# Reading a nanobody interface on Asp/Glu racemase

We begin with a 122-residue nanobody that sits against a helix and two loops of Asp/Glu racemase from Sulfitobacter. Every structure and every change in binding here comes from computation, not experiment.

Target: MASIICLHTARVHVATFAALFGEAGFAGTVDHVVRPGLLARARASGAGAVRADLDRTVDDMAGADAVLCTCSTLGPLIDDLARTDPRLVRIDRPMMTRAATLGGAALVVICLDSTRAATLDLLHDIAAQKDVDLRAEPLLCAEAWPLFEAGRTDDFARALAAKVRHKVAQRQDLRSVVLAQASMMGAQDHLADIGLPVLSSPPLAVDRAIAIARS

Starting nanobody: QVQLAESGGGLVQAGGSLRLSCAASGRTFSIARMGWFRQAPGKERDFVAGIFLNLEETYYADSVKGRFTITRDNYKNTLYLQMDSLKPEDTAVYYCKGAYGDRESDSAIDVWGQGTLVTVSS

Numbering runs sequentially along each chain, not by an antibody scheme. The nanobody's CDR2 covers the target helix from Arg165 to Ala169. Framework residues Phe37, Arg45, Phe47 and Trp112 gather around target Ala169 to Gln172, while CDR1 and CDR3 reach the loop around target Ile194. Each mutant is compared with the parent sequence, meaning the best design so far, and all swaps are in the nanobody.

## 1. Y100V

Tyr100, in CDR3, only brushes target Gly195 and Leu196. Valine here is predicted to weaken binding sharply, leaving no reliable pose. Such slight contacts don't explain the loss; perhaps the ring supports the shape of CDR3.

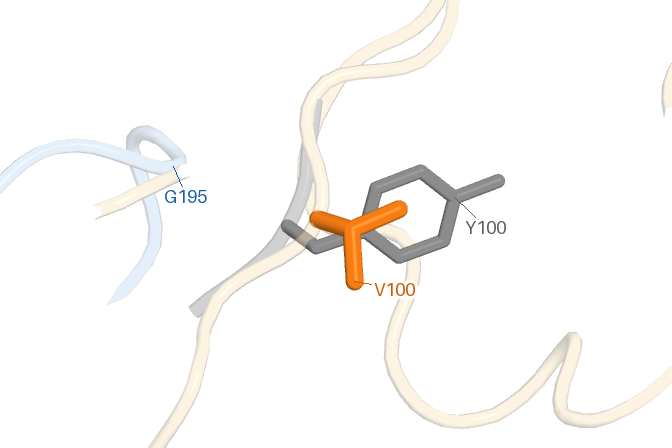
Y100V overlaid on the parent pose near target Gly195, with the old side chain gray, the new one orange and target residues blue. Only one of the repeated predictions is pictured each time, with dashes for its possible hydrogen bonds; the text counts only contacts that most of the models share.

## 2. F52Y + R103G

Phe52, in CDR2, rests against target Arg165, Val168, Ala169 and Ile194. Arg103, in CDR3, lies along target Gln188, Ala192 and Val198, making backbone hydrogen bonds with the last two. This mutant is far inferior by the score and has no dependable pose. Glycine could loosen CDR3, but we cannot yet separate the swaps.

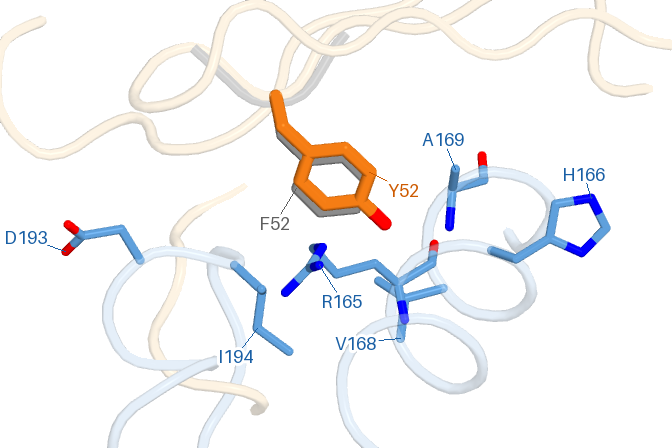
F52Y overlaid on the parent pose among target Arg165, Val168, Ala169 and Ile194.

## 3. F52W

Now Phe52 alone changes, in its niche between the target helix and Ile194. Tryptophan is predicted to destabilize the complex severely, and no convincing pose emerges. The double ring is probably too bulky for this space.

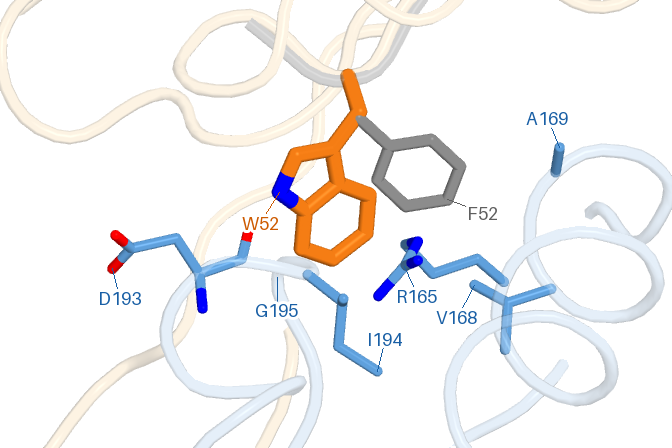
F52W overlaid on the parent pose beside target Arg165, Ala169 and Ile194.

## 4. A99L

Ala99, in CDR3, grazes target Gly195. With leucine, the design is far inferior by the score and cannot be placed with confidence. A larger side chain may crowd the target loop or CDR3 itself.

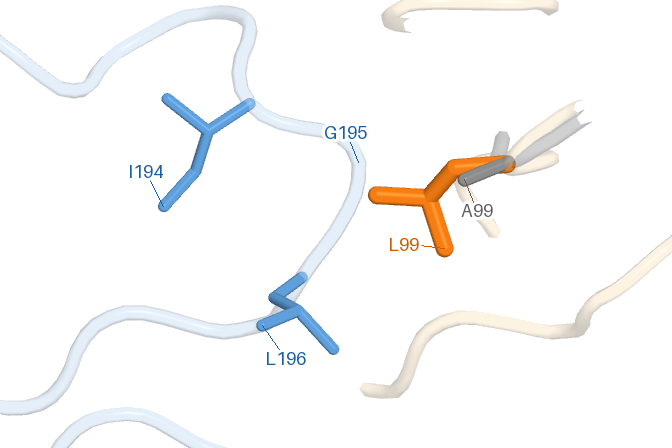
A99L overlaid on the parent pose near target Ile194, Gly195 and Leu196.

## 5. E57S + Y59F

In CDR2, Glu57 forms a salt bridge with target Arg165, and Tyr59 lies against Arg165, His166 and Ala169. The pair is predicted to weaken binding greatly, with no trustworthy pose. Losing the charge pairing is a plausible cause, though the tyrosine hydroxyl disappears too.

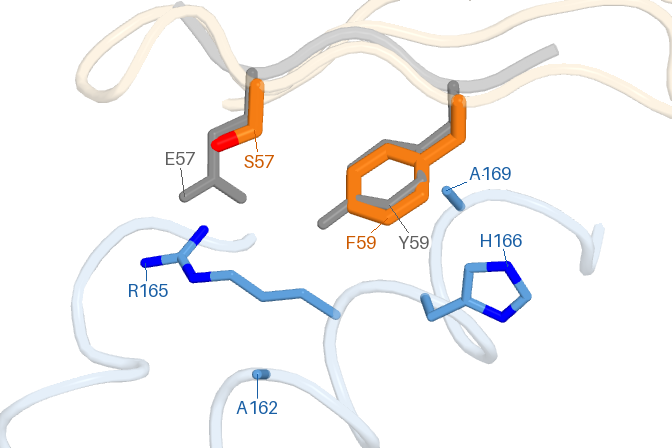
E57S + Y59F beside target Ala162, Arg165, His166 and Ala169.

## 6. E104L + S107T

Both CDR3 positions are peripheral: Glu104 skims target Arg98, and Ser107 skims Leu102, Arg175 and Pro197. Together the swaps are predicted to destabilize the complex badly, and the pose becomes uncertain. These faint contacts offer no clear explanation.

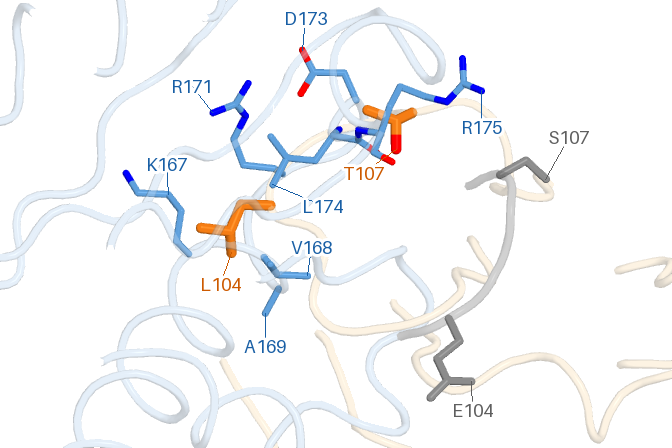
E104L + S107T overlaid on the parent pose near target Arg171, Asp173, Leu174 and Arg175.

## 7. F52P + R103Q

We return to Phe52, against the target helix, and Arg103, against target Gln188, Ala192 and Val198. By the score the mutant is greatly inferior, and it finds no secure pose. Proline removes the ring and constrains the backbone, while glutamine removes a charge; either might be responsible.

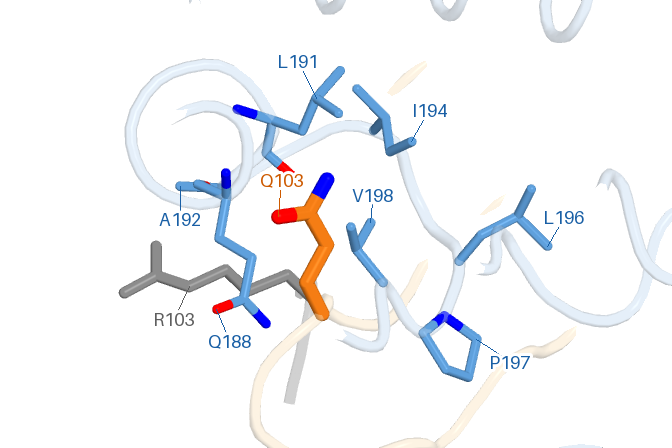
R103Q overlaid on the parent pose near target Gln188, Ala192 and Val198.

## 8. K97D + A108Q

In CDR3, Lys97 donates a hydrogen bond to the backbone of target Arg171, and Ala108 sits against Arg175. Predicted binding weakens drastically, with no reliable pose. Aspartate cannot donate that bond and glutamine needs more room, so both are suspects.

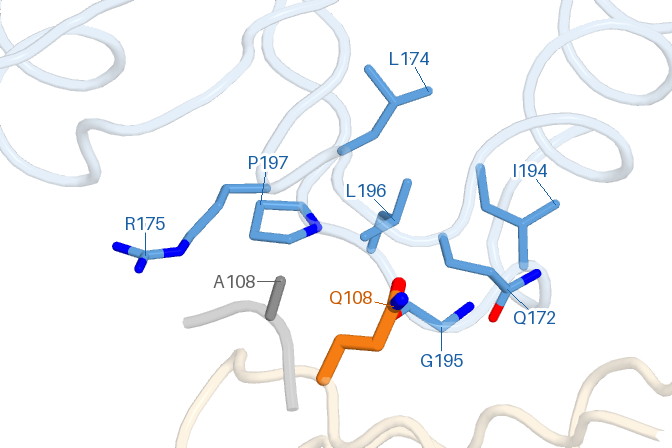
A108Q near target Gln172, Leu174, Arg175 and Pro197.

## 9. F52Y

This swap adds just a hydroxyl to Phe52, the ring touching target Arg165, Val168, Ala169 and Ile194. It is predicted to strengthen binding, and the mutant becomes the parent sequence.

Tyr52 still packs against Arg165, Ala169 and Ile194, and now hydrogen-bonds to the backbone of Arg165 and Ala169. It likely gains a polar anchor without tryptophan's bulk. Looking back, this points to R103G as the liability in mutant 2.

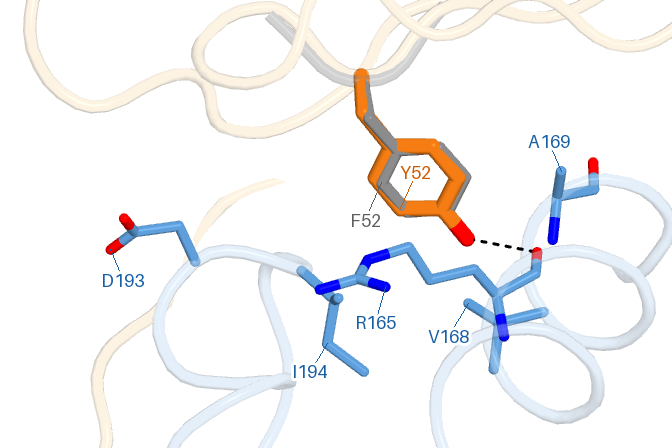
F52Y among target Arg165, Val168, Ala169 and Ile194.

## 10. Y59G + R103Y

Tyr59 covers target Arg165, His166 and Ala169, while Arg103 now only brushes Gln188 and Ala192. The combination is far inferior by the score and lacks a credible pose. Glycine presumably uncovers the helix, although the swap at 103 may contribute.

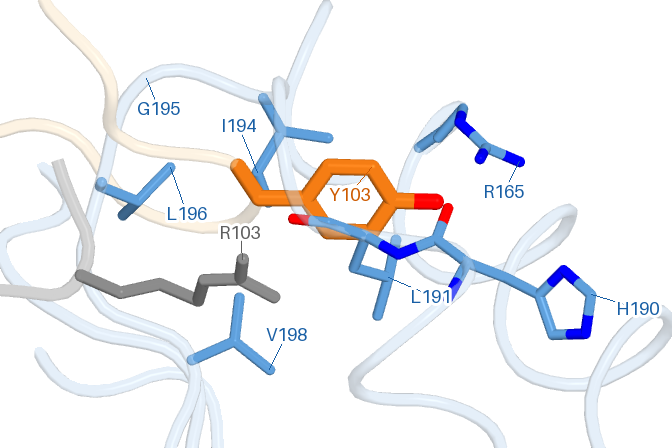
R103Y overlaid on the parent pose near target Leu191, Ile194, Leu196 and Val198.

## 11. N54K + S107T

Asn54, in CDR2, hydrogen-bonds to target Asp193, and Ser107 grazes Pro197. These swaps are predicted to stabilize the complex, and both enter the parent sequence.

Lys54 packs against Asp193 without the hydrogen bond, Thr107 lightly touches target Leu102 and Pro197, and nanobody Leu55 loses contact with target Arg165. A positive charge near aspartate may help, but no salt bridge is modelled and neither swap is tested alone. Threonine's acceptance here does cast suspicion on E104L in mutant 6.

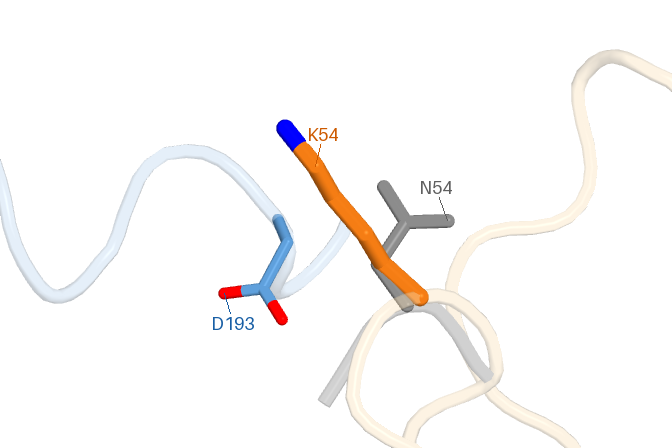
N54K beside target Asp193.

## 12. Y100D

Tyr100 now just grazes target Gly195. Aspartate is predicted to weaken binding substantially, and it makes no lasting contact with the target. Since valine also fared poorly, the missing ring is a likelier cause than charge alone, perhaps through CDR3 shape.

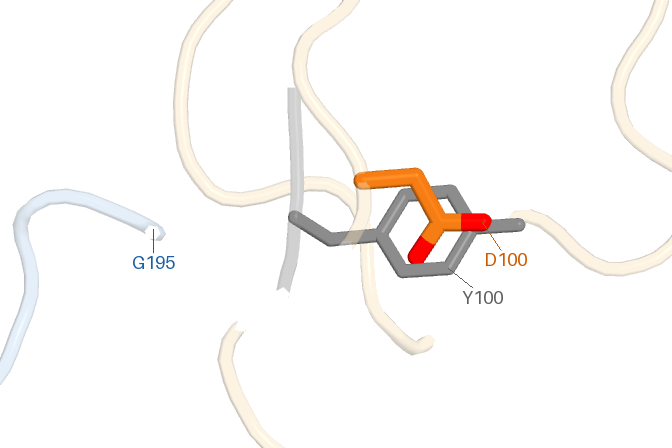
Y100D near target Gly195.

## 13. R33Y + Y59F

Arg33, in CDR1, leans on target Val168 and hydrogen-bonds to the Ile194 backbone; Tyr59 rests on His166 and Ala169. This mutant is far inferior by the score.

Tyr33 instead packs against target Ala169 and bonds to its backbone, while Phe59 covers Arg165, His166 and Ala169. Nanobody Leu55 regains target Arg165, and Arg103 gains a salt bridge to target Asp189. New contacts evidently don't guarantee improvement. Losing the tie to Ile194 may outweigh them, though Y59F cannot be cleared.

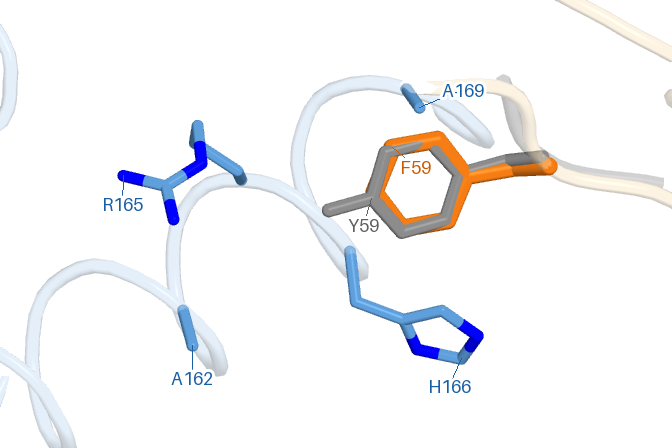
Y59F beside target Ala162, Arg165, His166 and Ala169.

## 14. Y52E + Y59M

Tyr52 bonds to the target helix backbone and touches Ile194, and Tyr59 lies on His166 and Ala169. Replacing both is predicted to destabilize the complex heavily, with no dependable pose. Flexible chains probably cover this surface less well than rings.

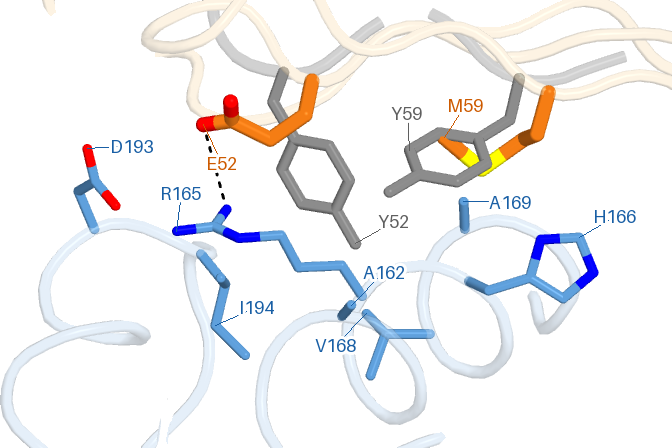
Y52E + Y59M near target Arg165, His166, Ala169 and Ile194.

## 15. Y52S

Here only Tyr52 changes, the residue bonded to the backbone of target Arg165 and Ala169. Serine is greatly inferior by the score, and the pose is unresolved. It keeps a hydroxyl, but is presumably too short to reach those partners or fill the niche.

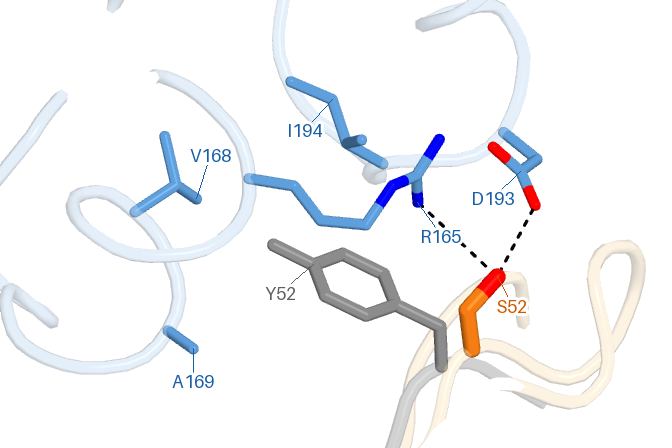
Y52S among target Arg165, Val168, Ala169 and Ile194.

## 16. Y52E + Y100E

Tyr52 spans the target helix and Ile194, while Tyr100 skims Gly195. Two glutamates are predicted to weaken binding severely, leaving no convincing pose. Each position has already suffered from losing its ring, so both swaps may contribute.

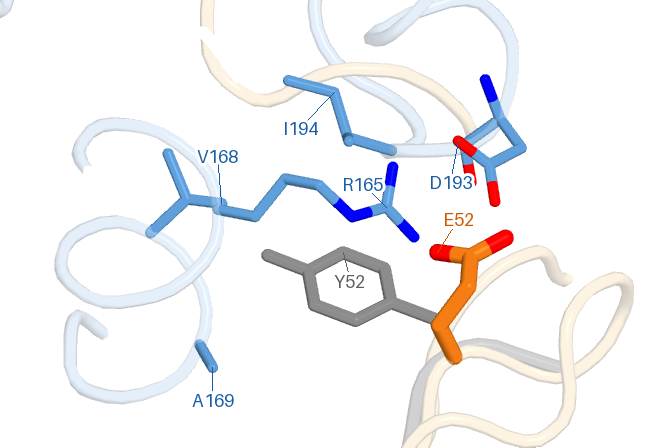
Y52E overlaid on the parent pose near target Arg165, Ala169, Asp193 and Ile194.

## 17. Y59R

Tyr59, resting on target His166 and Ala169, now changes alone. Arginine is predicted to destabilize the complex markedly, and no reliable pose remains. It removes a flat packing surface and brings positive charge near target Arg165, and either could be costly.

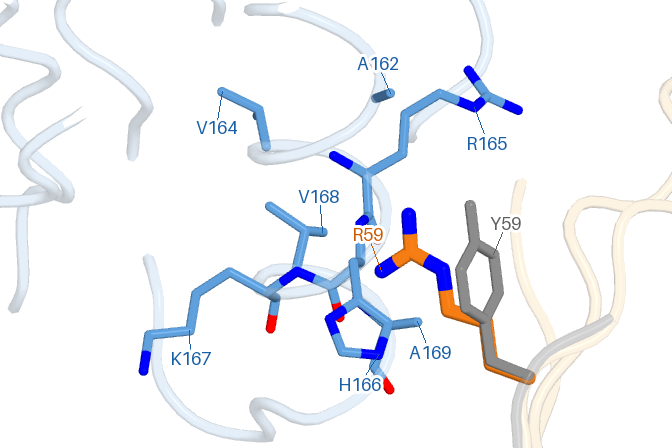
Y59R overlaid on the parent pose beside target Arg165, His166 and Ala169.

## 18. G101V

Gly101, in CDR3, makes only glancing contact with target Gly195. Valine is superior by the score, and we carry it forward.

Val101 packs against target Gly195 and Leu196, and nanobody Arg33 gains a hydrogen bond to the Gly195 backbone. Meanwhile nanobody Ala32 loses target Ile194, and Ala108 loses Leu196. A compact hydrophobic group probably suits this nonpolar stretch and may also stiffen CDR3.

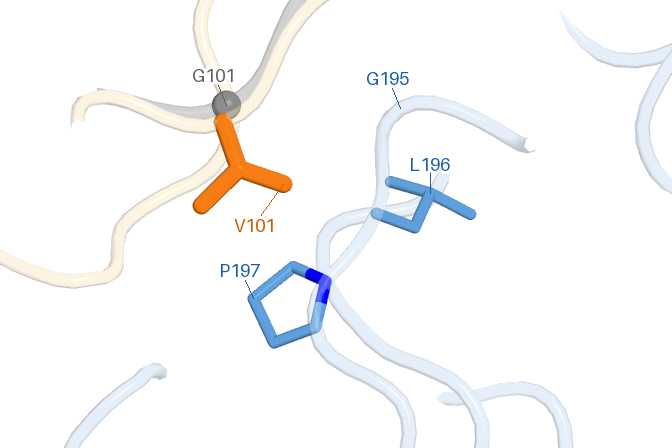
G101V beside target Gly195, Leu196 and Pro197.

## What this target wants from a binder

The best design carries F52Y + N54K + G101V + S107T. It is far superior to the start by the score, and its interface is predicted with confidence.

Final nanobody: QVQLAESGGGLVQAGGSLRLSCAASGRTFSIARMGWFRQAPGKERDFVAGIYLKLEETYYADSVKGRFTITRDNYKNTLYLQMDSLKPEDTAVYYCKGAYVDRESDTAIDVWGQGTLVTVSS

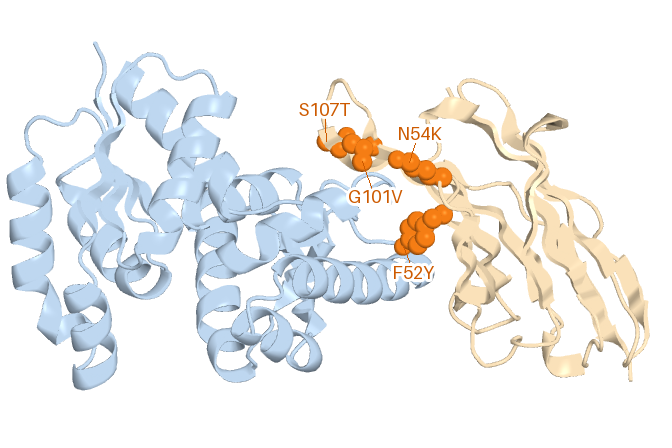
The final complex, with the target pale blue, the nanobody pale orange and side chains that differ from the start as orange spheres.

At the target helix, the predictions favor tyrosines at nanobody positions 52 and 59, with Glu57 paired to target Arg165. Position 52 appears to need a single ring, ideally with a hydroxyl that reaches the backbone.

At the target loops, they favor hydrogen-bond donors: Arg33 to the backbone of Ile194 and Gly195, and Lys97 to that of Arg171 and Gln172. Small nonpolar side chains fit too, with Val101 against target Leu196 and Ala108 against Arg175. Lys54, beside target Asp193, and Thr107 are favored only as a pair. The framework contacts of Phe37, Arg45, Phe47 and Trp112 persist, though no swap tests them.

The predictions disfavor tryptophan or serine at 52, arginine at 59, leucine at 99, and valine or aspartate at 100. Swaps at 33, 57, 97, 103, 104 and 108 fare poorly too, but only in combinations, so that evidence is weaker. And as Ala99 and Tyr100 suggest, a residue that hardly meets the target is not necessarily free to change.